Q: The target is a DUF4397 domain-containing protein from Bacteroidota, possibly just one domain of it: MGKIAIAAIRGGVESIIVNLPGTVKPGTYDISIEKSYDYSLMYIKNATEKGVFNADSGTIVILSHDTTKKTISGTFSASFKSFLTTEKHEVNKGAFTISY

The starting design is a 93-residue minibinder: VGQLAAFARWFEDPGNPNIVIRWPDDGPPRDLGSTPKRAEKIVRRLIKGAKKSKKRREALINVRNFARALLVFFPDDEGLRDLLRKLESLLRQ

This is the structural model for those sequences.
């Protein structure tokens, strides 16, 4: 079973990326760097190494996932940090309803 | 079925800097660093920085997650696949 990546993009570069297992079930998943192998959130500010931010805390809630129709919906919130700068970013009302 | 890519709508919370996230028009993202080659370049620079980080393991985890996300959008890019294997090796050993 594969993985699902969901991206929202503006201006061609700035984006938020949600990574999930392709088999993810409805539920609440806490985000941390240590547990980020299967579940992660990223914020890309720009096309530079200092423009890449990873969520070090947050929550992803999967509301529905229909693997036959290939539809998924959920919400998320996160705090994003970088190991290259002290700049911080947050998203508090993330949502998606999509087909893949 | 292989890796899947999808588009989603986001709305920025007032507590964040002026980030407006909109559902893109149909199709995969075309500019997560512009091209697969630019994406590879960014990942290589991130690996270099991560290896020098005070929190080396955490930094490498962040870069590995970025490379994995990029491979969903550029699934046939051998350079990114090689970089991901390198990152996973660094994290295991």
């Amino acid at each position: 079973m594969g993985k699902i990546a969901i991206a929202a993009i503006r201006g061609g570069v700035e984006s938020i990326i949600v990574n999930l297992p392709g088999t993810v079930k409805p539920g609440t998943y806490d985000i941390s760097i240590e547990k980020s192998y299967d579940y992660s959130l990223m914020y890309i500010k720009n096309a530079t190494e200092k423009g890449v931010f990873n969520a070090d805390s947050g929550t992803i809630v999967i509301l529905s996932h229909d693997t036959t129709k290939k539809t998924i919906s959920g919400t998320f919130s996160a705090s994003f940090k970088s190991f290259l700068t002290t700049e911080k970013h947050e998203v508090n009302k993330g949502a998606f309803t999509i087909s893949y | 079925v292989g890796q899947l890519a999808a588009f989603a709508r986001w709305f920025e919370d007032p507590g964040n800097p002026n980030i407006v996230i909109r559902w893109p028009d149909d199709g995969p993202p075309r500019d997560l660093g512009s091209t697969p080659k630019r994406a590879e370049k960014i990942v290589r620079r991130l690996i270099k920085g991560a290896k020098k980080s005070k929190k080396r393991r955490e930094a490498l985890i962040n870069v590995r997650n970025f490379a994995r996300a990029l491979l969903v959008f550029f699934p046939d890019d051998e350079g990114l696949r090689d970089l991901l294997r390198k990152l996973e090796s660094l994290l295991r050993q």

Where do they meet?

A: The binder's first strand pairs with the target's backbone at K3, A5 and A7. Its first helix lies against target A47, E49 and F83, and its second covers a mostly hydrophobic sheet surface and reaches S36 and Y37. Every structure and shift in binding described here is predicted, not measured.

Q: What does R68->P do?

A: Binder R68, in the second helix, rests against target Y37, near the like-charged K3. Predicted affinity falls sharply. The mutant has no reliable pose, but proline lacks a backbone NH and probably disrupts the helix.

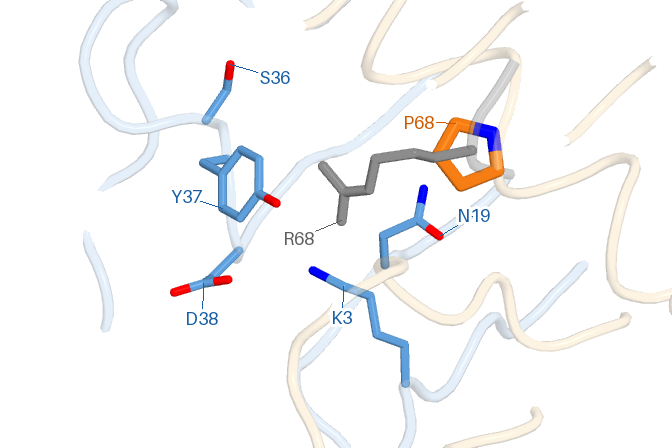
R68->P overlaid on the earlier pose, with the old side chain gray, the new one orange, and target residues including K3 and Y37 blue. The close-ups each come from a single predicted structure, whose polar contacts are dashed; some don't hold up in repeat predictions, and the text doesn't count them.

Q: And N65->A, in the same helix?

A: Binder N65 hydrogen-bonds to target S36. The mutant comes out far behind in the prediction. Its placement is uncertain, though alanine's side chain cannot make that bond, which may explain the loss.

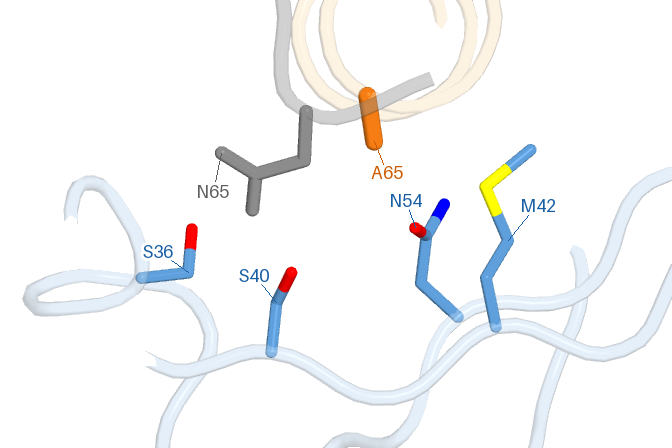
N65->A beside target S36, S40, M42 and N54.

Q: What about I19->V?

A: Binder I19, in the second strand, has no consistent target contact. Predicted affinity is essentially unchanged, so the start remains the running best. Valine finds no steady partner either. Binder F11 gains contact with target A8 and I16, and binder N65 packs against target S36, without evident benefit.

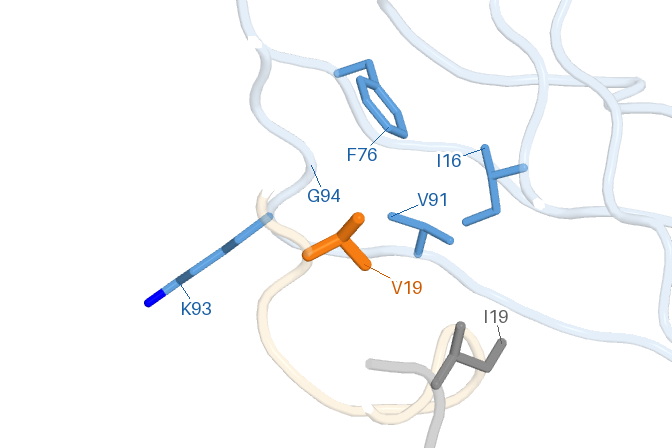
I19->V near target I16, V91 and K93, with the old binder overlaid on the new pose.

Q: How does R22->V fare?

A: Binder R22, also in the second strand, makes no lasting contact with the target. Predicted affinity falls. No dependable pose emerges, and the contacts do not explain the loss.

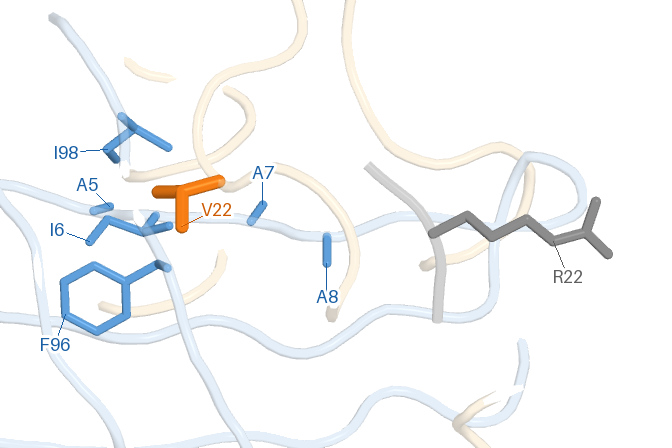
R22->V overlaid on the earlier pose, near target A7, F96 and I98.

Q: What happens with I42->V?

A: Binder I42, in the first helix, touches target A47. This mutant comes out behind in the prediction. Its contacts are unclear, but the shorter valine may reach the target less well.

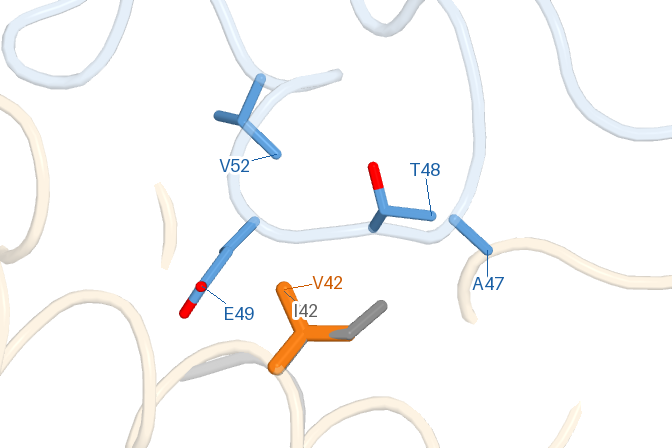
I42->V beside target A47, T48, E49 and V52.

Q: And A59->L?

A: Binder A59, in the second helix, sits against target F83. With leucine, predicted affinity falls. The binder cannot be placed with confidence; perhaps a larger side chain crowds the aromatic ring.

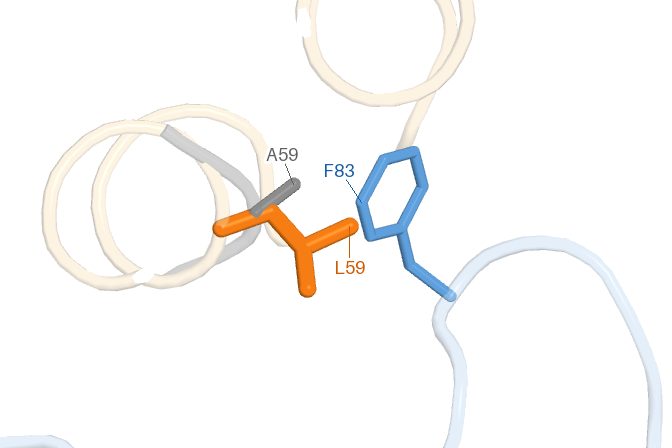
A59->L overlaid on the earlier pose, beside target F83.

Q: What does L46->F do?

A: From the first helix, binder L46 contacts target E49, V52 and F83. Predicted affinity falls steeply. There is no trustworthy pose, but a rigid, bulkier ring plausibly fits this space poorly.

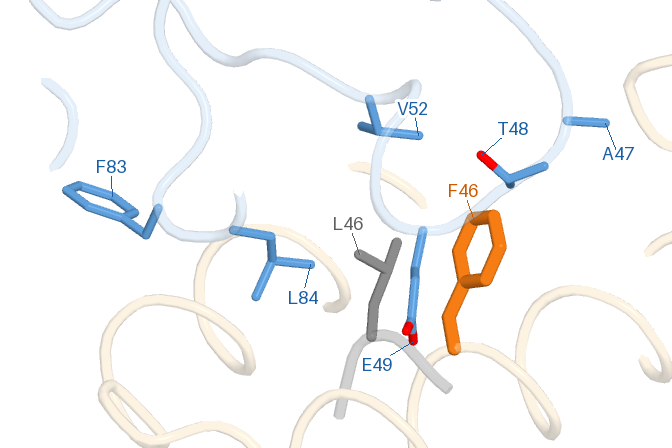
L46->F among target E49, V52, F83 and L84.

Q: What about F66->A?

A: Binder F66, in the second helix, covers target M42, I44 and V52. The alanine mutant comes out behind in the prediction, with its pose unresolved. A methyl group probably leaves much of that hydrophobic patch uncovered.

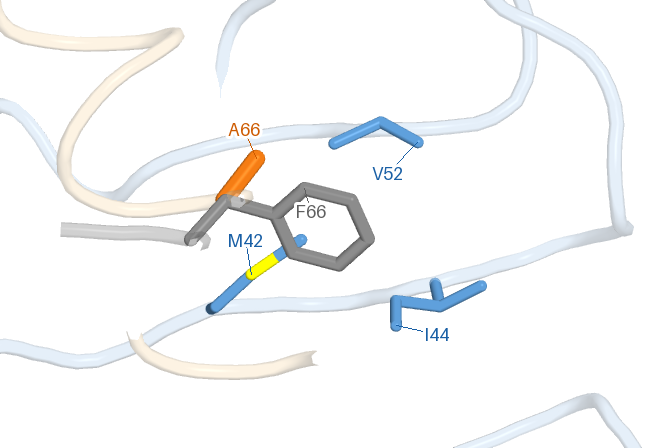
F66->A facing target M42, I44 and V52.

Q: How does A59->S fare?

A: This again replaces the binder alanine against target F83. Predicted affinity falls, and the bound arrangement is uncertain. A hydroxyl may be unwelcome beside the ring. Together with leucine, serine suggests that this position needs something both small and nonpolar.

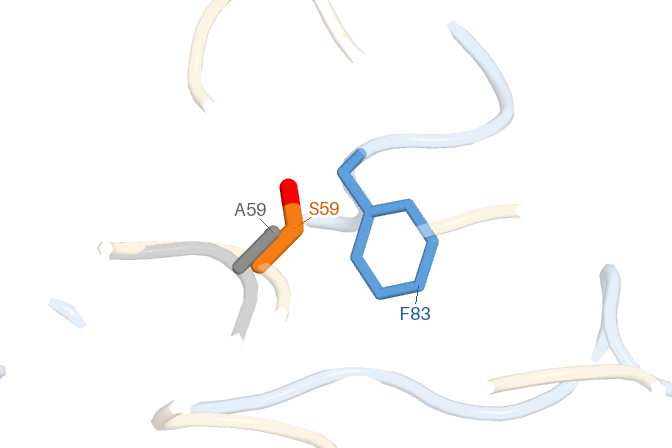
A59->S beside target F83.

Q: And A5->F?

A: Binder A5, in the first strand, only grazes the target's own A5. In the prediction, phenylalanine comes out behind. With no reliable pose and so little original contact, the cause is unclear.

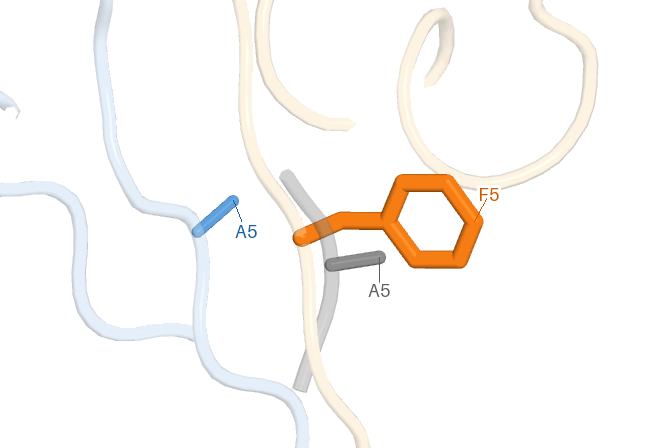
Binder A5->F opposite target A5.

Q: What happens with W10->F?

A: Binder W10, farther along that strand, lies against target A8 and I16. Predicted affinity falls. The new contacts cannot be assigned, though the smaller ring may cover those nonpolar residues less fully.

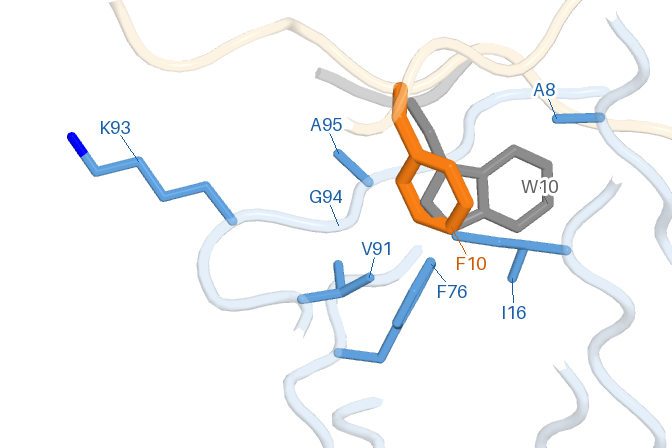
W10->F overlaid on the earlier pose, near target A8, I16 and F76.

Q: What about N65->E?

A: This replaces the binder amide that bonds to target S36. The mutant comes out behind in the prediction, without a settled pose, so the start is still the running best. Glutamate is longer and charged, and like alanine it offers no side-chain hydrogen-bond donor. Both results suggest that a short, neutral amide suits this spot.

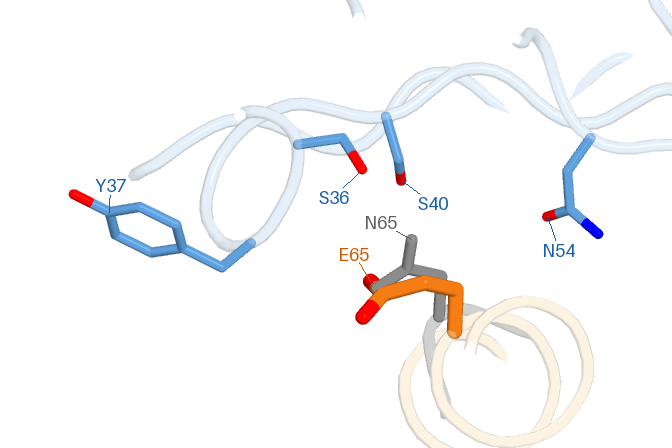
N65->E beside target S36, Y37, S40 and N54.

Q: What does W23->N do?

A: Binder W23, in a loop, leans on target I98. Predicted affinity rises greatly, and this mutant becomes the running best. Asparagine keeps the I98 contact, touches target S99 and hydrogen-bonds to its backbone. Binder I19 gains a backbone bond with target K93, while binder A6 and A8 gain packing with target Y100 and A8, respectively. A compact polar residue probably lets the binder's second strand settle along the target's strand.

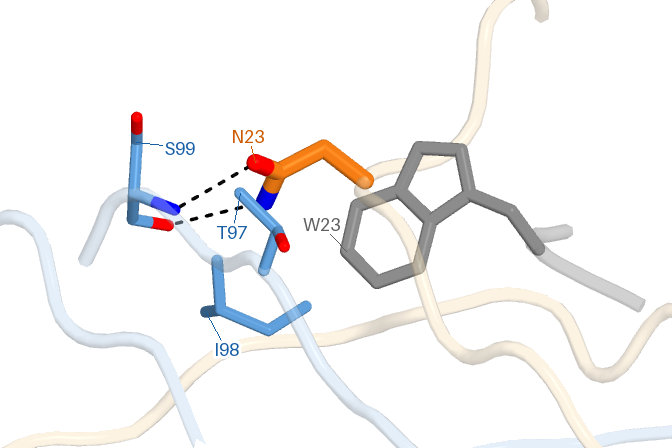
W23->N beside target T97, I98 and S99, with the old binder overlaid on the new pose.

Q: With N23 carried forward, how does L4->V fare?

A: Binder L4, in the first strand, makes backbone bonds with target K3 and A5 and touches I4 and Y100. The mutant comes out ahead in the prediction and is the new running best. Valine retains all of these except I4. Binder V72 gains contact with target A5, while binder P29 and F73 lose target I9. The contacts give no clear explanation, but valine's preference for strands may help.

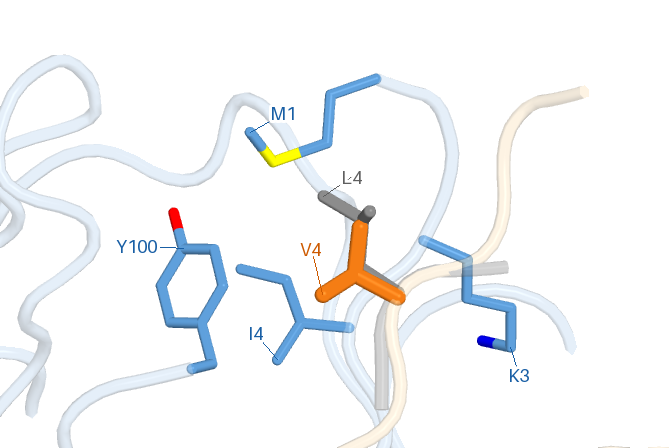
L4->V among target M1, K3, I4 and Y100.

Q: And R68->Q, on top of W23->N + L4->V?

A: In this running best, binder R68 touches target Y37, bonds to its backbone and remains near target K3. Predicted affinity holds about level, so arginine stays. Glutamine keeps the Y37 packing but loses the hydrogen bond, and binder R64 loses its Y37 contact. Relief from charge repulsion may offset those losses. This also suggests that proline's cost comes from the helix rather than the missing arginine.

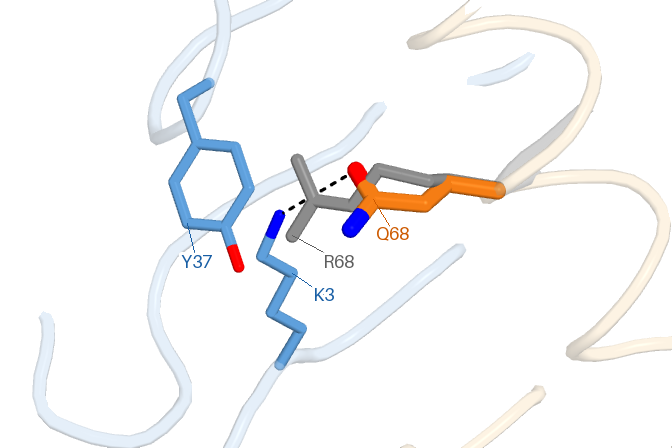
R68->Q beside target K3 and Y37.

Q: What about R45->Y?

A: Binder R45, in the first helix, lies against target E49 and forms a salt bridge with it. The mutant comes out far behind in the prediction. Tyrosine still touches E49, but the charge pairing is gone, which is the likely cause. Binder E12 gains contact with target R10, whereas binder W10 loses its backbone bond to target I9, and binder L32 and A69 part from target I9 and M42, respectively.

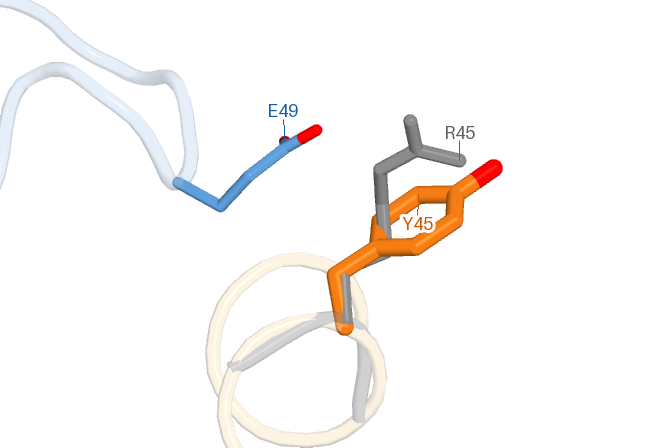
R45->Y beside target E49.

Q: What happens with S34->T?

A: Binder S34, in a loop, has no stable target contact. Predicted affinity rises, making this the running best. Threonine meets target A47, probably helped by its extra methyl group, while binder I42 gives up that contact. Binder L32 trades packing against target I9 for a backbone bond with G12. Binder Q3 and F7 now touch target A5 and A7, respectively, and binder A6 loses target I6, so a wider adjustment may contribute.

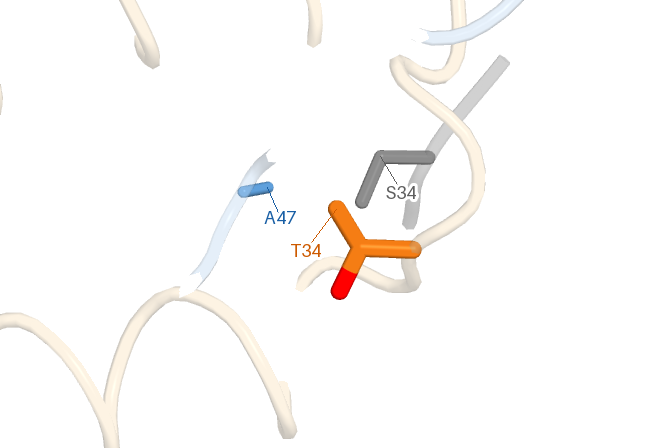
S34->T beside target A47.

Q: Which design is best overall?

A: The one carrying W23->N + L4->V + S34->T, which comes out far ahead of the start in the prediction and has a confidently modelled interface: VGQVAAFARWFEDPGNPNIVIRNPDDGPPRDLGTTPKRAEKIVRRLIKGAKKSKKRREALINVRNFARALLVFFPDDEGLRDLLRKLESLLRQ

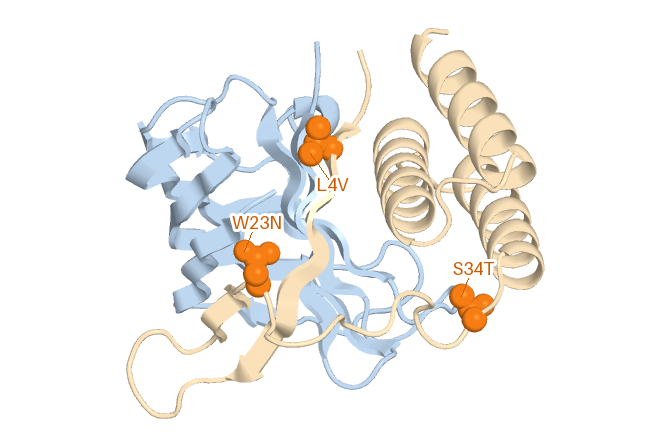
The final complex, with the target pale blue, the binder pale orange and the side chains that differ from the start as orange spheres.

Q: What does this target want from a binder?

A: The predictions favor backbone pairing along two target stretches, K3 to I9 and K93 to T97. Around these, they prefer valine at binder position 4, a large aromatic tryptophan at 10 and a compact, hydrogen-bonding asparagine at 23. Threonine at 34 adds a contact with target A47.

On the helices, they favor closely fitted nonpolar side chains: isoleucine at binder 42, binder L46 and A59 against target F83, and binder F66 over target M42, I44 and V52. The main polar anchors appear to be binder R45, paired with target E49, and binder N65, bonded to target S36 and N54. Binder position 68 accepts arginine or glutamine.

The predictions argue against proline at binder 68, extra bulk at 5, 46 or 59, a hydroxyl at 59, smaller side chains at 10, 42 or 66, valine at 22, and giving up either polar anchor.